User: The target is a VOC family protein from Oligoflexus: MGTNIKVQTCLWFDSGAEAAAEFYAGLIKNSKVTETIMRDGKPLTVTVNLAGHEVMLLNGGPHFKLTEAASIMAICDDNADADRLYKAFIKNGGTESQCGWLKDRWNVSWQIVPAAFMKMASDKNPEKVARMMEAMMSMKQLDIVKLQKAFDGK

The starting design is a 76-residue minibinder: MSDEERRREALARVGWILMYRLQKAAVAVDPDDPESRRRTAEELESIRRQARGTPFAPIVRRVIERILDEKLREAS

In silico complex, binder last:
């Protein structure tokens, strides 16, 4: 596969892309800030590698606003990491939405998802999946213990 | 991954989307604003259509009926 195309995601920020990049990189394992481009002595773009996914954060000003139409999904093999990530976003100015969705203080939409939820959601038994999905309807943060109980019929 | 597993994966994601859209609609509606109620009713009908033919249709119907009863009745 000898392609010369490089693809990365660009997110428009009002301001604070540099603080956001440092926050994400410190929070998400195997992540780091890879580039900062300056203009007039201020950060214009900050590129962060988020667990292998390259994202460029652009300090573009208040012209555009991010919406839930685009989100970053963090699928966490370790349930403790899912809990840690979710709570860290909320503690640092984020706003809860529903069903594992949140908006961080820079208006970026996230889905914080335990891998165990994804595995249960793909189960062969549609009644187990439906019970779990119904339990999710009342949740802001995904509670994997309660989801598992509903899945199991308890 | 087999074709059956891919189909189950896709179905699970549809279920997740349906639940999110339902909850978002229920939280966002302003029951005192007729325009908000109208937009929400349209969204709920769209969700009902998306759920058709999936195992989620019964739960989607139950939740929609609850939202209609609790949020879209005339404001008192």
């Amino acid at each position: 596969m000898g392609t010369n195309i490089k693809v990365q995601t660009c997110l428009w920020f009002d301001s604070g892309a540099e603080a956001a990049a440092e926050f994400y990189a410190g929070l998400i394992k195997n992540s780091k800030v890879t580039e900062t481009i300056m203009r007039d002595g201020k950060p214009l773009t900050v590129t962060v590698n988020l667990a292998g996914h390259e994202v460029m954060l652009l300090n573009g000003g208040p012209h555009f606003k991010l919406t839930e139409a685009a989100s970053i999904m963090a699928i966490c093999d370790d349930n403790a990491d899912a809990d840690r990530l979710y709570k860290a976003f909320i503690k640092n100015g984020g706003t809860e939405s529903q069903c594992g969705w949140l908006k961080d203080r820079w208006n970026v939409s996230w889905q914080i998802v335990p891998a165990a939820f994804m595995k249960m959601a793909s189960d062969k038994n549609p009644e187990k999946v439906a019970r779990m999905m119904e339990a999710m309807m009342s949740m802001k943060q995904l509670d994997i213990v309660k989801l598992q109980k509903a899945f199991d019929g308890k | 991954m087999s074709d059956e597993e891919r189909r189950r994966e896709a179905l699970a994601r549809v279920g997740w989307i349906l639940m999110y859209r339902l909850q978002k609609a229920a939280v966002a509606v302003d029951p005192d604003d007729p325009e908000s109620r109208r937009r929400t009713a349209e969204e709920l009908e769209s969700i009902r259509r998306q759920a058709r033919g999936t195992p989620f249709a019964p739960i989607v119907r139950r939740v929609i009926e609850r939202i209609l009863d609790e949020k879209l009745r005339e404001a008192s």

Model: All structures and binding outcomes here are computed predictions, not measurements.

User: What does P55Y do in the binder?

Model: It is predicted to be neutral. Pro55, in a binder loop, rests against the target's Pro126. The larger tyrosine also reaches target Val129, but binder Phe56 loses that contact, so the changes may cancel. The starting design stays.

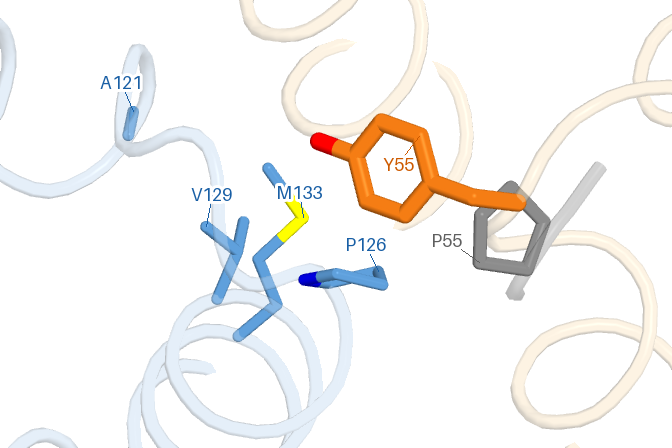
P55Y near target Pro126 and Val129, with the old side chain gray, the new one orange and target residues blue. Here and below, any dashes link polar atoms that lie close in one sampled model; the discussion ignores those that don't recur across predictions.

User: What about L22D with K24R?

Model: Predicted binding is reduced, and the pair is dropped. In the binder's first helix, Leu22 lies against target Met137 and Lys24 forms a salt bridge with target Glu68. The mutant cannot be placed reliably. Arginine keeps the positive charge, so aspartate beside a greasy methionine is the likelier problem, though the mutations are not separated.

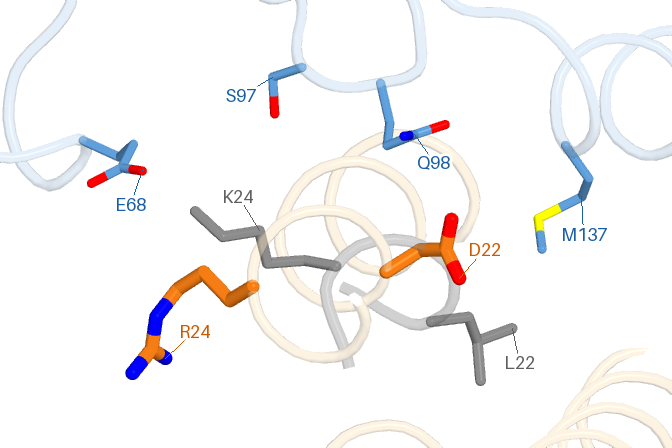
L22D and K24R overlaid on the earlier pose, near target Glu68 and Met137.

User: And Q23K with K24M?

Model: The pair is predicted to be beneficial and becomes the best design so far. Like the glutamine, Lys23 touches target Gln98, Cys99 and Met137 and hydrogen-bonds to the Met137 backbone. Met24 trades the Glu68 salt bridge for packing against target Gln98, while binder Val63 leaves Met137. The salt bridge appears dispensable, but either mutation could supply the gain.

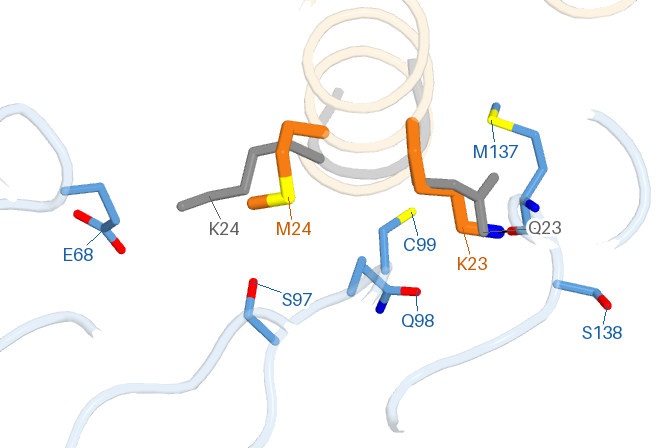
Q23K and K24M beside target Glu68, Gln98, Cys99 and Met137.

User: How do M19D and I59E fare together?

Model: They are predicted to be strongly deleterious and are discarded. Binder Met19 nestles among target Met133, Met136 and Met137, while Ile59, in the binder's third helix, leans on target Glu134. No dependable pose emerges for the mutant. Burying a carboxylate among methionines and putting another beside a glutamate could both be costly.

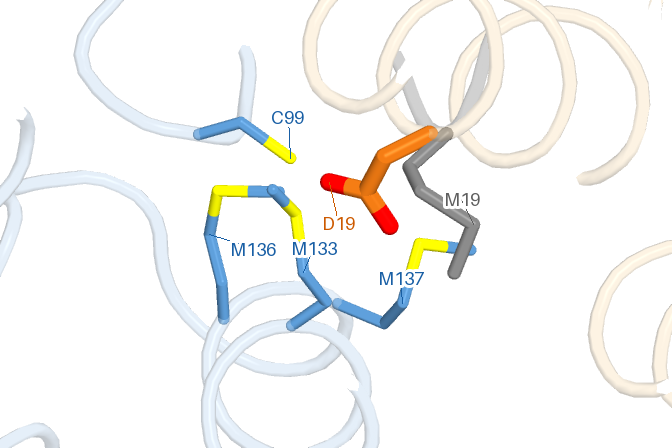
M19D overlaid on the earlier pose, with target Met133, Met136 and Met137.

User: What happens with R8K and F56I?

Model: Predicted binding is essentially unchanged, so neither is kept. Binder Arg8 lies along the target's Ser122, Asp123 and Lys124, whereas lysine finds no lasting partner. Phe56 only grazes target Val129 and Met133, and Ile56 meets Ala130 instead. The binder also sits differently, making these contacts hard to compare.

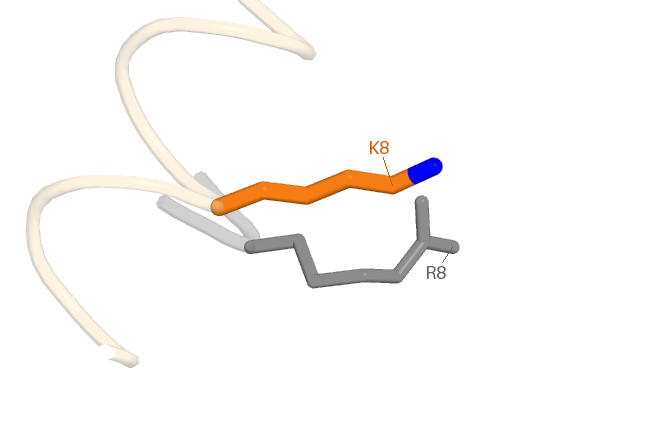
R8K with the old binder overlaid on the new pose and no target residue near enough to draw.

User: And R8P with E9R?

Model: This mutant is predicted to be deleterious and is set aside. Its position on the target is uncertain. It replaces both Arg8 and Glu9, which brushes target Ser122. Since the Lys8 mutant tolerates losing the arginine's contacts, proline may be disturbing the first helix, though the charge reversal could also matter.

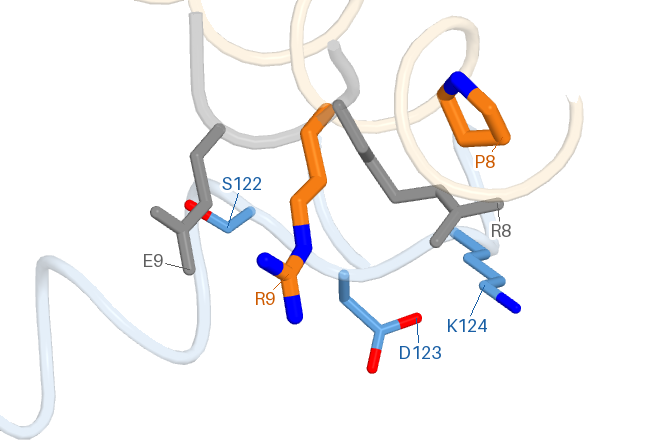
R8P and E9R near target Ser122, Asp123 and Lys124.

User: What if Y20F accompanies F56I?

Model: The predicted effect is neutral, and the best design so far stands. Binder Tyr20 sits against target Gln98, Cys99 and Trp101. In the mutant's altered pose, Phe20 merely skims Met133, while Ile56 meets target Pro126, Glu127 and Ala130. Both mutants carrying F56I shift, hinting that Phe56 helps set the orientation.

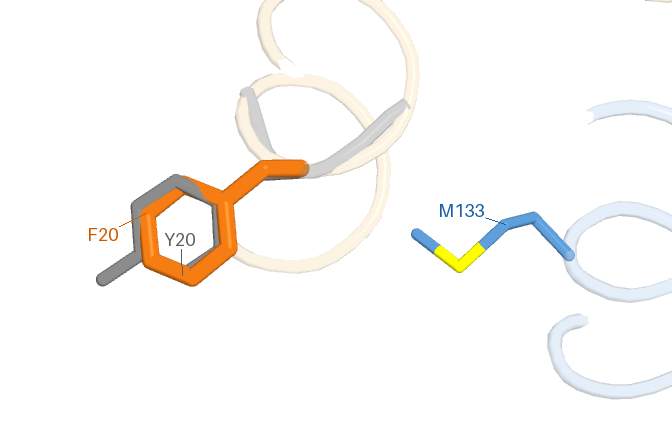
Y20F near target Met133, with the old binder overlaid on the new pose.

User: What does I59L do alone?

Model: Predicted binding is improved, making this the best design so far. Leucine keeps the contact with target Glu134 and adds Ala130, while binder Phe56 settles against target Met133. Leucine branches farther from the backbone than isoleucine and favors helices, so it may fit this helical surface better.

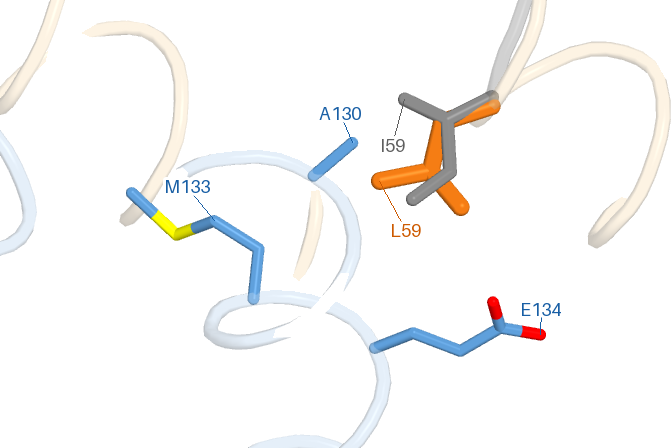
I59L against target Ala130, Met133 and Glu134.

User: How about F56Y with R66Q?

Model: Together they are predicted to be deleterious, so both are left behind. Tyr56 keeps the phenylalanine's contacts with target Val129 and Met133. Arg66, in the binder's third helix, forms a salt bridge with target Glu134, which uncharged glutamine hardly reaches. That loss is a plausible cause, although the added hydroxyl may contribute.

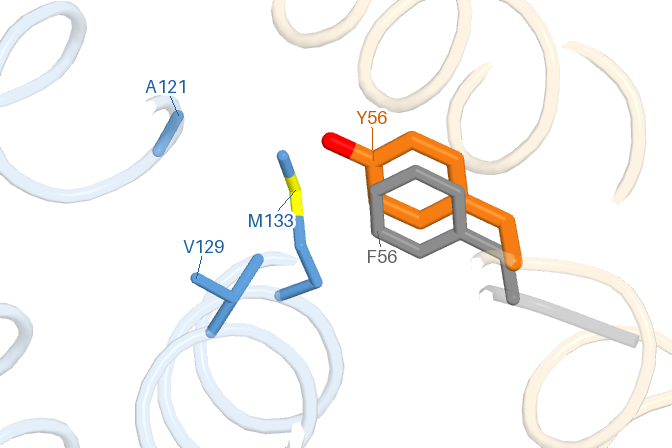
F56Y beside target Ala121, Val129 and Met133.

User: What comes of W16Y with A41L?

Model: Predicted binding is greatly improved, and this becomes the best design so far. Trp16, in the binder's first helix, contacts target Val113, Phe117 and Met136 and hydrogen-bonds to the Cys99 backbone. Tyrosine keeps all this and also packs against Met73, Cys99 and Met118. Binder Ala12, Tyr20 and Leu59 gain contacts, while Met19 and Phe56 lose some.

The slimmer ring may seat better in this hydrophobic pocket. Position 41, in the second helix, has no steady target contact with either residue, but leucine could stabilize the binder, so the credit cannot be assigned.

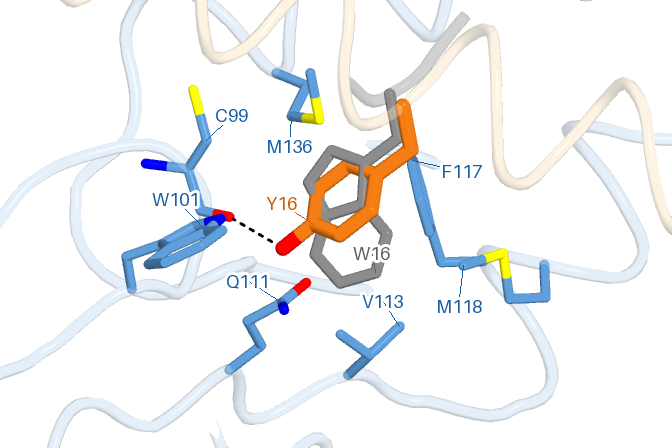
W16Y among target Cys99, Val113, Phe117, Met118 and Met136.

User: And Y20F with K23Y?

Model: A large reduction in binding is predicted, and the mutant is dropped. Phe20 retains target Trp101 but loses Gln98 and Cys99. Tyr23 touches only Gln98, giving up Cys99, Met137 and the backbone hydrogen bond, and binder Met24 leaves Gln98. The rigid ring may fit poorly where flexible lysine reaches across, though Y20F could share the blame.

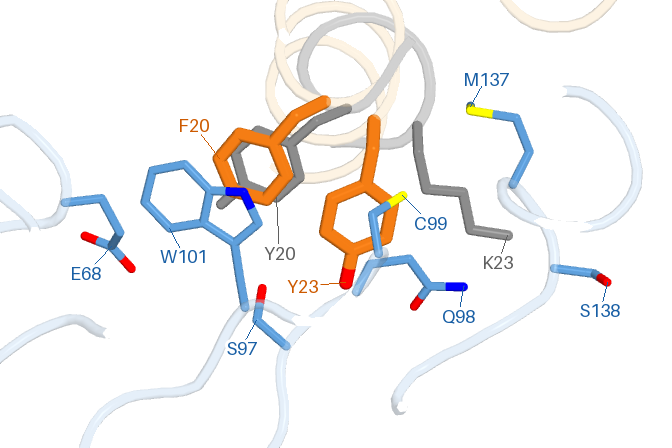
Y20F and K23Y near target Gln98, Cys99, Trp101 and Met137.

User: What if K23Y is paired with Y16F?

Model: This is also predicted to be strongly deleterious and is not kept. Without the hydroxyl, Phe16 makes no hydrogen bond to target Cys99, and it loses Met73, Val113 and Met118. Tyr23 hydrogen-bonds to target Gln98 but again misses Met137. Both K23Y mutants fare badly, so the cost of Y16F itself is unclear.

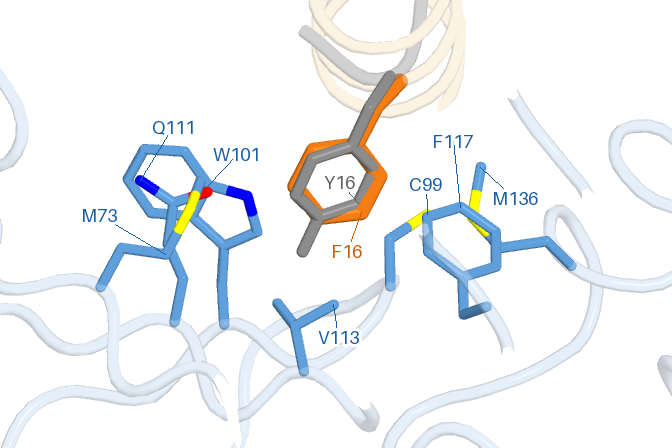
Y16F with target Met73, Cys99, Val113, Phe117 and Met136.

User: Does R61E change anything?

Model: It is predicted to be neutral, and Arg61 stays. Neither residue at this third-helix position engages the target consistently, which probably explains why reversing the charge is tolerated. Binder Met19 regains target Met136 without evident benefit.

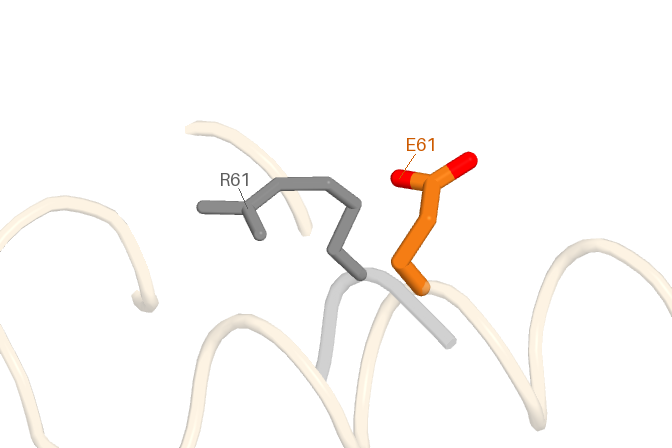
R61E, with no target residue near enough to draw.

User: What about Y16E?

Model: Predicted binding is reduced, so tyrosine is retained. The binder adopts another pose, in which Glu16 only brushes target Ala121 and Met133. The pocket contacts and the Cys99 hydrogen bond vanish, consistent with a charged side chain avoiding nonpolar surroundings.

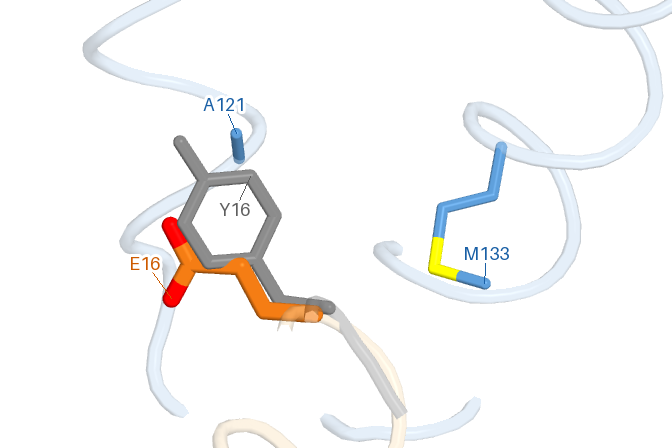
Y16E near target Ala121 and Met133, with the old binder overlaid on the new pose.

User: And Y16H?

Model: Histidine is predicted to be strongly deleterious and is not adopted. It hydrogen-bonds to the backbone of target Ala121 instead of Cys99 and loses the tyrosine's packing, while binder Arg8 leaves target Lys124. Its ring may be too small and polar for the pocket. The contacts do not explain why it fares worse than glutamate.

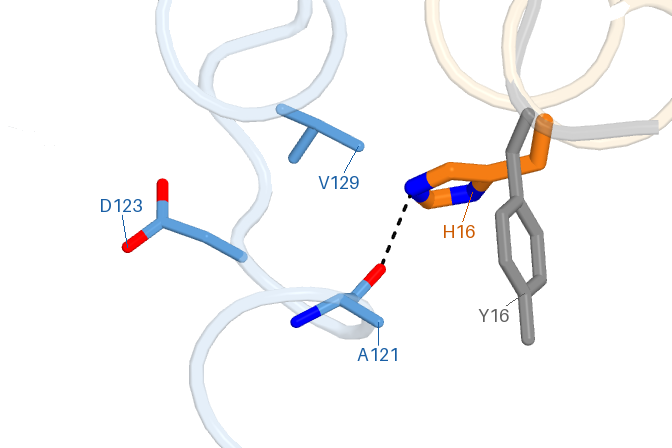
Y16H near target Ala121, Asp123 and Val129.

User: How does Y16L with K23Q do?

Model: Predicted binding is sharply reduced, and the best design so far stands. Leu16 holds only target Phe117 and Met136, with no hydrogen bond to Cys99. Gln23 keeps target Gln98 and Met137 but loses Cys99 and its backbone hydrogen bond. New contacts from binder Met19, Leu22 and Phe56 do not compensate. Hydrophobicity alone may not suffice at position 16, though undoing Q23K could also contribute.

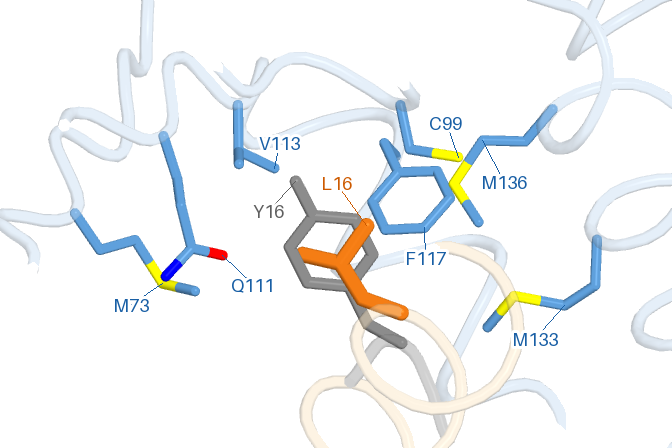
Y16L among target Met73, Cys99, Val113, Phe117 and Met136.

User: Which design is best overall?

Model: It carries W16Y, Q23K, K24M, A41L and I59L, and is predicted to bind far better than the start, with a confidently modelled interface: MSDEERRREALARVGYILMYRLKMAAVAVDPDDPESRRRTLEELESIRRQARGTPFAPLVRRVIERILDEKLREAS

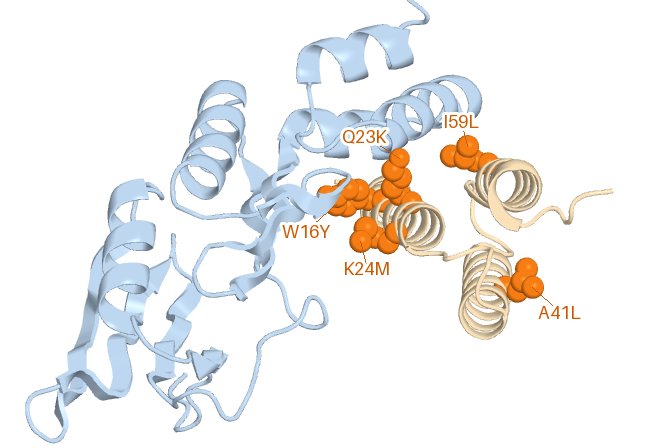
The final complex, with the target pale blue, the binder pale orange and side chains that differ from the start as orange spheres.

User: What does this target want from a binder?

Model: The predictions favor tyrosine at binder position 16, filling the pocket of target Met73, Val113, Phe117, Met118 and Met136 while hydrogen-bonding to the Cys99 backbone. Along the same helix, they favor nonpolar Met19 against target Met133 and Met137, Tyr20 against Trp101, flexible Lys23 reaching the Met137 backbone, and Met24 on Gln98. From the third helix, they favor Leu59 against target Ala130, Met133 and Glu134, with Arg62 and Arg66 pairing with that glutamate.

They disfavor glutamate or histidine at binder position 16. From paired mutations, they more tentatively warn against phenylalanine or leucine there, acidic residues at 19, 22 or 59, tyrosine at 23, proline at 8 and losing the positive charge at 66. Positions 55 and 61 appear more forgiving.